Researcher: The target is a MafI family immunity protein from Actinomycetes.

Target sequence: MGEEVDFRQAQADILALLNESPITSGDVRADVRELVQVGELGLAFDTLCSWIFEDSLAISRHFYERLKVLGDELEEKAAVNRLDELIVE

Starting minibinder: NRALEILARQRAEARAQFRQAAERIRNDGGLGKDERRRLVQFHLRQFVSFRRENLRLTARVEAEIARLRGLA

Modelled complex:
Amino acid sequence: MGEEVDFRQAQADILALLNESPITSGDVRADVRELVQVGELGLAFDTLCSWIFEDSLAISRHFYERLKVLGDELEEKAAVNRLDELIVE
Amino acid sequence: NRALEILARQRAEARAQFRQAAERIRNDGGLGKDERRRLVQFHLRQFVSFRRENLRLTARVEAEIARLRGLA
């Protein structure tokens, strides 16, 4: 699969997941956006997942599955895998 | 190109250093939640500042290589 095409889509996907995420802290959201802006997509994604985990924020199964897809693409599987305990119906 | 390799390694090392610092802070049971967030953000901003400078240098090196190859 073309890695260069995935960069723009991955940027959009991270920002969409951030917007839909249960994260409410403006500072955390700004940090994720800045990492995306400077091109650190793996770290942006890891930061997003880490704060969901640290704050024990509930996520839907649908949101988790979207995280899994993107985590596989960004080689950040570990960041997503630990969030399965936060899934609520 | 050796200069590009050095710059890429510096970015990877800085990223690893940030991840390690953030992990230590998140696991520090003696810190309150707000204090952990502030410390992680401090390290994040240091990393972002370093990364911006490193990428400016990387872009200049890439442009020089392209110019020299275009002259050949």

All structures and binding changes here are computed predictions, not laboratory measurements.

What happens when the binder takes arginine 15 to tryptophan, arginine 19 to tyrosine and arginine 37 to methionine together?

Modeller: The variant ranks far lower, so the starting design remains the incumbent. All three arginines form salt bridges to the target: Arg15 to Glu40, Arg19 to Asp46 and Glu76, and Arg37 to Asp27. Losing those charge pairs is a plausible cause, but the variant cannot be placed reliably, and no single mutation can be blamed.

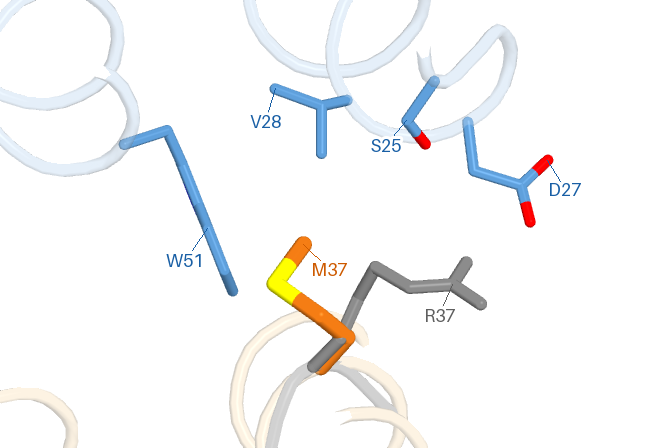
Arginine 37 to methionine, overlaid on the earlier pose, with the old side chain gray, the new one orange, and target Ser25, Asp27, Val28 and Trp51 blue. Throughout, dashed lines are the polar contacts of just the one model drawn; the discussion ignores those that don't recur across predictions.

Researcher: What about leucine 44 to phenylalanine?

Modeller: It is predicted to bind worse and is dropped. Leu44, on the binder's second helix, rests against target Asp31 and Leu35. An aromatic ring may be too bulky there, though its placement is too uncertain to tell.

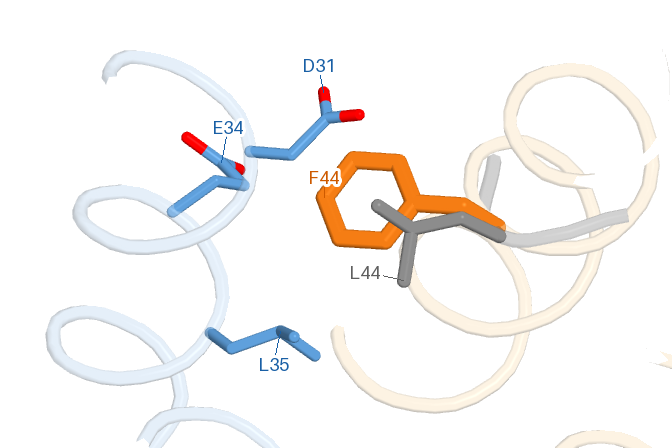
Leucine 44 to phenylalanine, beside target Asp31, Glu34 and Leu35.

Researcher: And arginine 15 to glutamine?

Modeller: This ranks far higher and becomes the incumbent. On the first helix, Gln15 stays against target Glu40, replacing a salt bridge with a hydrogen bond. Elsewhere, binder Val48 now meets target Leu35, and binder Arg52 hydrogen-bonds to target Gln37. The shorter side chain may let the helices settle more closely.

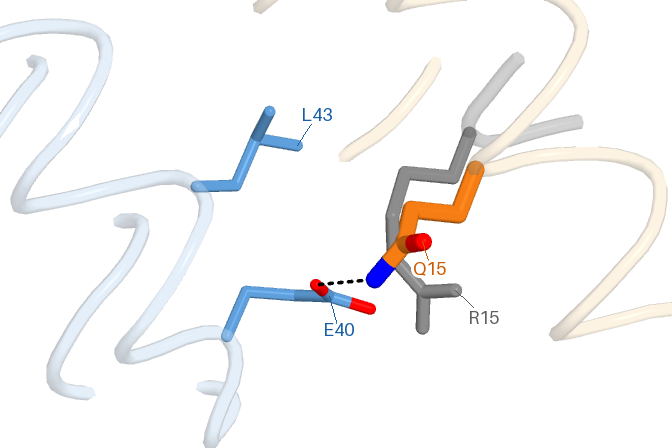
Arginine 15 to glutamine, near target Glu40 and Leu43.

Researcher: How about combining glutamine 15 to arginine, arginine 36 to lysine and leucine 44 to threonine?

Modeller: The combination is predicted to be advantageous, and all three carry forward. Arg15 regains its salt bridge to target Glu40 and also touches Leu43. Lys36 preserves a bridge to target Glu54 and adds contact with Trp51, while the smaller, polar Thr44 still meets target Asp31 and Leu35.

Other contacts rearrange: for example, binder Phe18 reaches target Leu35, while binder Arg45 loses its bridge to target Asp31. This incumbent differs from the start only at 36 and 44, so that pair is beneficial, but their contributions cannot be separated.

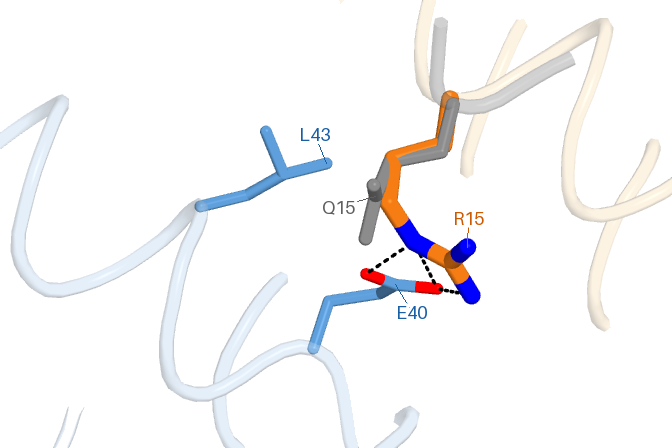
Glutamine 15 to arginine, with target Glu40 and Leu43.

Researcher: What does arginine 19 to isoleucine do?

Modeller: It is predicted to be severely damaging, so Arg19 stays. From the first helix, the arginine lies against target Leu43 and pairs with both Asp46 and Glu76. Isoleucine touches target Leu35 instead, and the binder shifts, losing contacts made by its Arg15, Phe18 and Arg26. I infer that those charge pairs hold the helix in position.

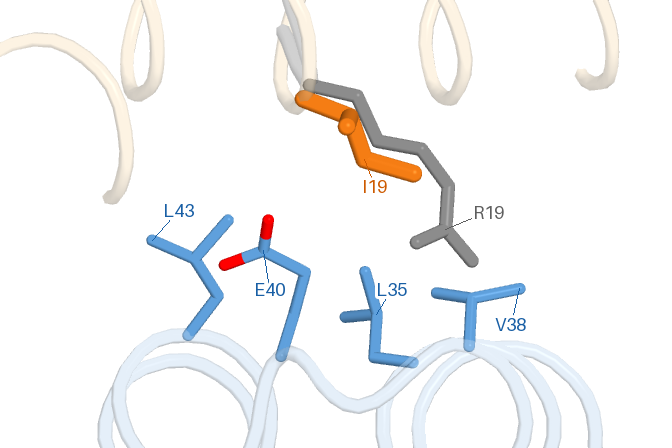
Arginine 19 to isoleucine, with the old binder overlaid on the new pose, near target Leu35, Val38, Glu40 and Leu43.

Researcher: And glutamine 41 to histidine?

Modeller: That variant ranks higher and takes over as incumbent. His41, on the second helix, keeps glutamine's contacts with target Asp27 and Asp31 and adds a hydrogen bond to Asp31. Its ring may present a donor to the carboxylate more steadily than a flexible amide does.

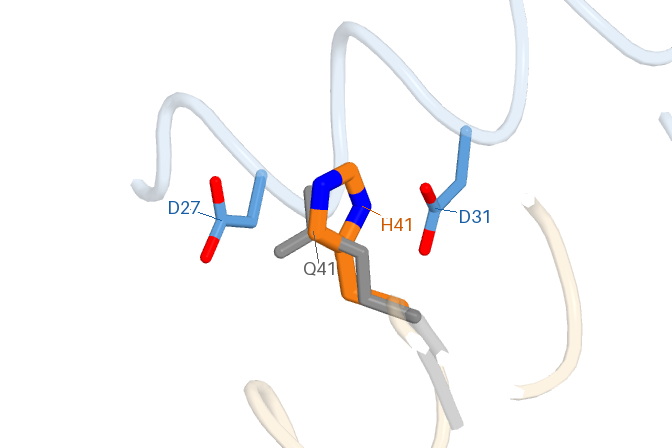
Glutamine 41 to histidine, beside target Asp27 and Asp31.

Researcher: How does leucine 55 to arginine fare?

Modeller: It ranks about level and is not kept. Leu55, further along the second helix, only grazes target Val38. Arginine hydrogen-bonds to the backbone of target Gln37, but binder Arg51 loses its bond to the target's Val38 backbone, and binder Arg15 loses packing against target Glu40. These changes may cancel.

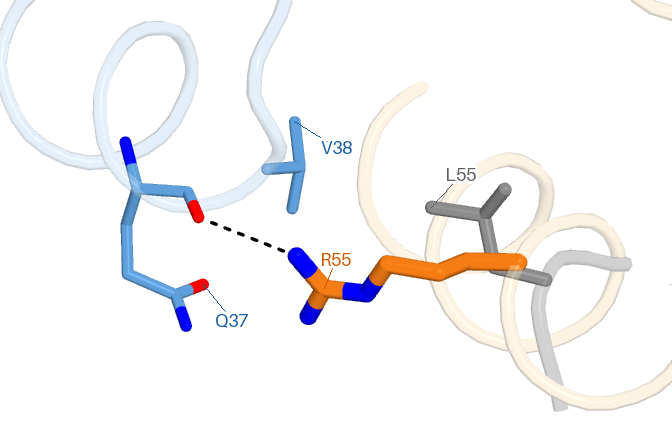
Leucine 55 to arginine, near target Gln37 and Val38.

Researcher: What about arginine 15 to tyrosine, arginine 19 to leucine and phenylalanine 47 to tyrosine?

Modeller: Predicted binding is worse, and the incumbent stands. Tyr15 still lies against target Glu40 and Leu43, without the salt bridge. Tyr47 keeps its ring against target Leu35, Glu40 and Leu43 and adds a hydrogen bond to Glu40. Leu19 hardly reaches the target and forms neither of arginine's bridges. That loss fits the isoleucine result, although this variant does not isolate it.

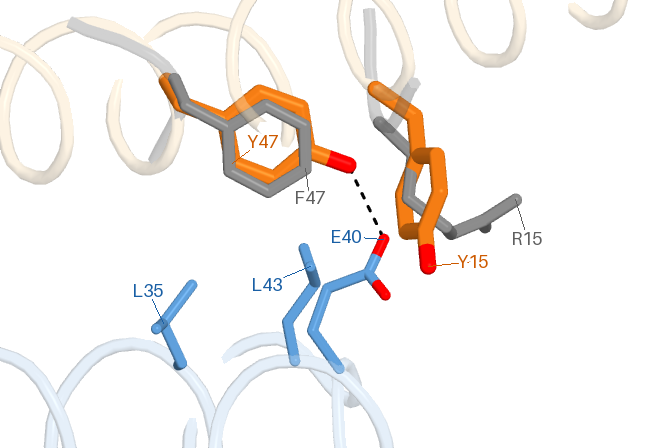
Phenylalanine 47 to tyrosine and arginine 15 to tyrosine, with target Leu35, Glu40 and Leu43.

Researcher: And arginine 26 to lysine?

Modeller: The mutation is predicted to be tolerated, without a gain, so Arg26 stays. Either first-helix residue touches target Ser50 and Trp51. Lysine adds a hydrogen bond to Ser50 and reaches target Glu54, but binder Lys36 loses its hold on Trp51 and Glu54. The two lysines may compete for one patch.

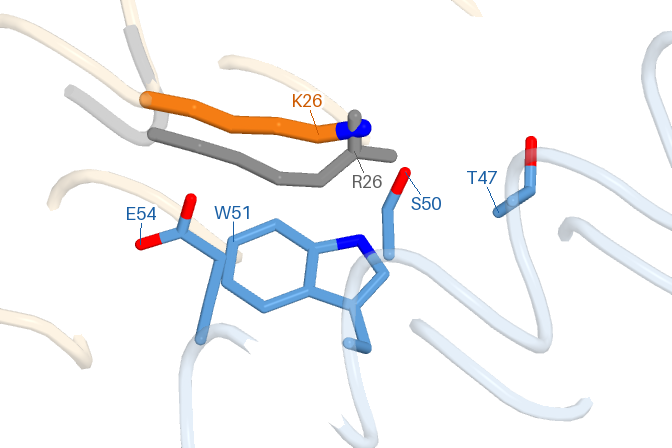
Arginine 26 to lysine, among target Thr47, Ser50, Trp51 and Glu54.

Researcher: What of arginine 38 to lysine?

Modeller: The ranking hardly moves, and the incumbent is retained. Neither side chain at this second-helix position contacts the target consistently, which probably explains the indifference.

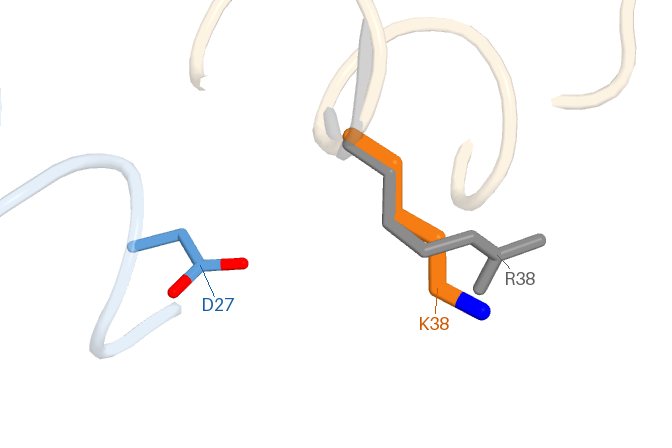
Arginine 38 to lysine, shown with target Asp27.

Researcher: Suppose we combine arginine 15 to lysine, phenylalanine 18 to glutamine and arginine 37 to glutamine?

Modeller: The variant ranks about the same and is set aside. Lys15 preserves the bridge to target Glu40. Gln18 merely brushes target Leu43, where phenylalanine covers both Leu35 and Leu43. Gln37 stays against target Val28 and Trp51, exchanging a bridge to Asp55 for hydrogen bonds to Ser25 and Asp55. Either the new bonds compensate or the lost contacts matter little.

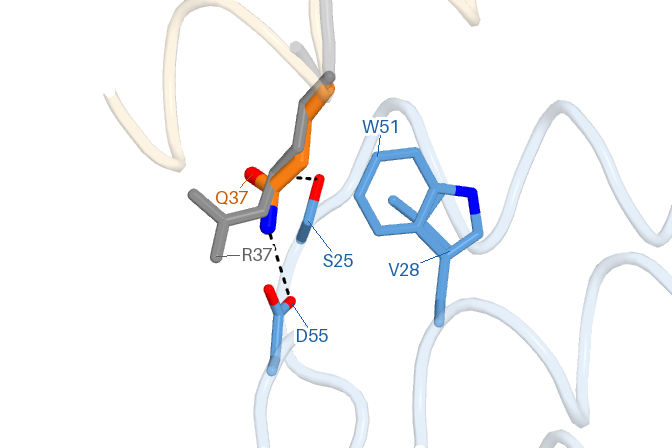
Arginine 37 to glutamine, with target Ser25, Val28, Trp51 and Asp55.

Researcher: And arginine 51 to leucine?

Modeller: It is predicted to bind about equally well and is not adopted. On the second helix, Leu51 still leans on target Val38 and Glu40, but gives up the hydrogen bond to the former's backbone and the salt bridge to the latter. Covering this surface may matter more than those polar links.

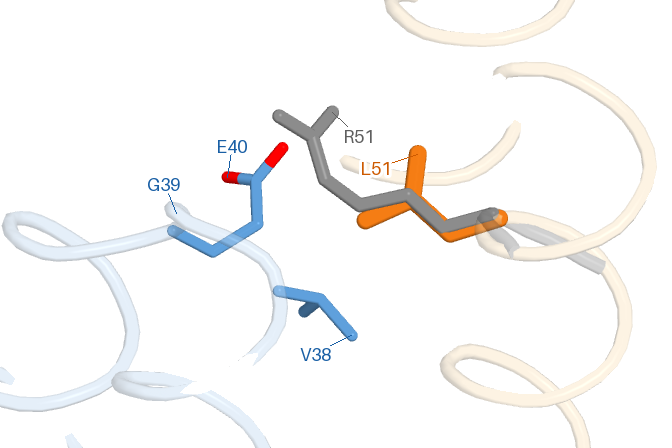
Arginine 51 to leucine, beside target Val38, Gly39 and Glu40.

Researcher: What happens with lysine 36 to alanine, phenylalanine 47 to leucine and arginine 52 to lysine?

Modeller: Together they are predicted to be tolerated, leaving the incumbent in place. Ala36 loses the bridge to target Glu54 and scarcely meets Trp51, Leu47 only skims target Leu35 and Leu43, and Lys52 retains just target Val38. Binder Arg45 gains a bridge to target Glu34, but the contacts do not really explain why so much loss costs so little.

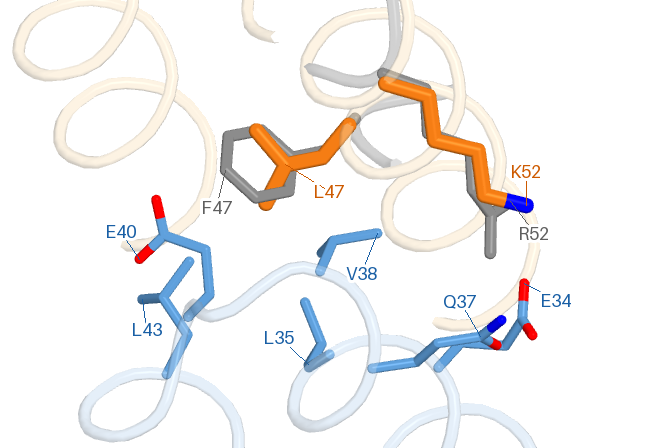
Arginine 52 to lysine and phenylalanine 47 to leucine, with target Glu34, Leu35, Gln37, Val38, Glu40 and Leu43.

Researcher: And arginine 52 to lysine alone?

Modeller: It ranks alongside the incumbent, which keeps Arg52. Lysine remains against target Val38 but loses the bridge to Glu34 and the hydrogen bond to Gln37, suggesting that these links are dispensable.

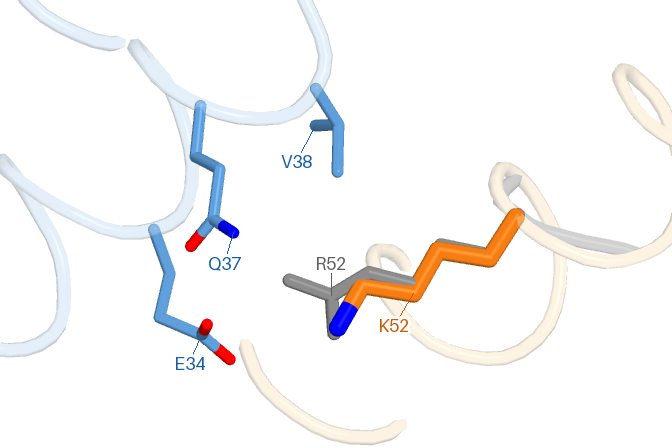
Arginine 52 to lysine, near target Glu34, Gln37 and Val38.

Researcher: How about arginine 15 to histidine?

Modeller: Predicted binding is essentially unchanged, so Arg15 remains. His15 touches target Leu43 and hydrogen-bonds to Glu40 in place of the salt bridge. As with glutamine, a neutral donor appears sufficient for this acid.

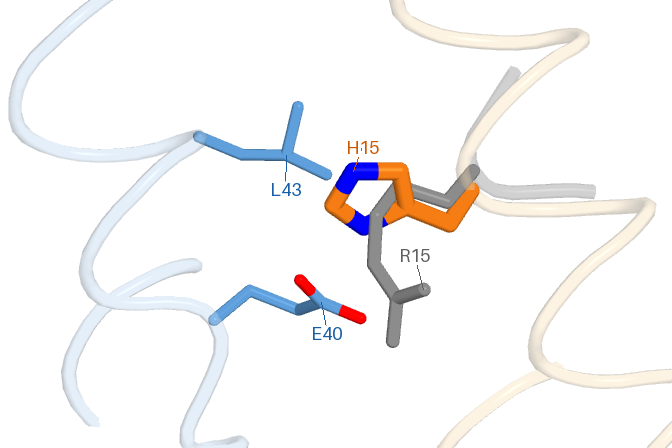
Arginine 15 to histidine, beside target Glu40 and Leu43.

Researcher: What does valine 48 to lysine do?

Modeller: It ranks far lower and is discarded. Val48, on the second helix, nestles against target Glu34 and Val38. Lysine keeps only the Glu34 contact, the binder shifts, and its Arg52 loses the links to target Glu34 and Gln37. Since those links seem dispensable, the likelier problem is a long, charged side chain in a spot suited to a compact, nonpolar one.

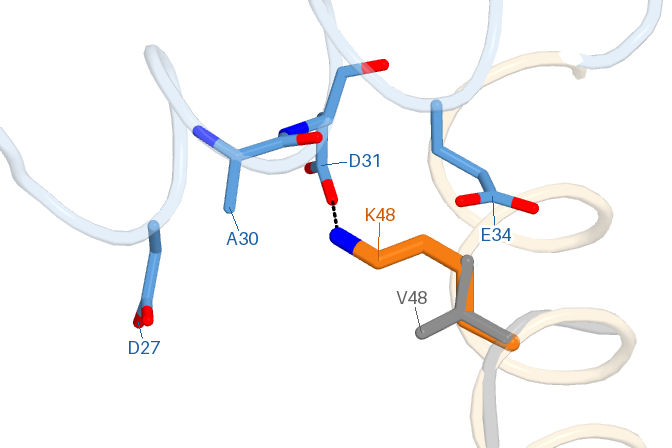
Valine 48 to lysine, with the old binder overlaid on the new pose, near target Asp27, Ala30, Asp31 and Glu34.

Researcher: Which design ranks highest overall?

Modeller: The one carrying arginine 36 to lysine, glutamine 41 to histidine and leucine 44 to threonine. It ranks far above the start, and its interface is predicted with confidence.

Final sequence: NRALEILARQRAEARAQFRQAAERIRNDGGLGKDEKRRLVHFHTRQFVSFRRENLRLTARVEAEIARLRGLA

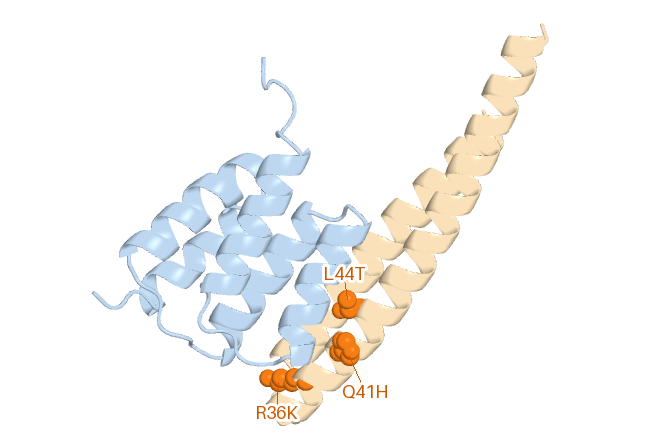
The final complex, with the target pale blue, the binder pale orange, and side chains that differ from the start as orange spheres.

Researcher: So what does this target want from a binder?

Modeller: The predictions favor positive charges and hydrogen-bond donors facing its acids, around nonpolar contacts with its Leu35, Val38 and Leu43. The clearest binder preferences are Arg19, bridging target Asp46 and Glu76, and compact Val48 against target Glu34 and Val38. They also favor His41 bonding to target Asp31, and Thr44 together with Lys36. Position 15 suits a donor to target Glu40, whether charged or neutral.

Binder Phe18, Arg26, Arg37, Phe47, Arg51 and Arg52 extend the interface but tolerate some substitutions, and extra hydrogen bonds do not automatically help. The predictions argue against a hydrophobic replacement at 19, a bulky ring at 44, lysine at 48, and removing the charges at 15, 19 and 37 together.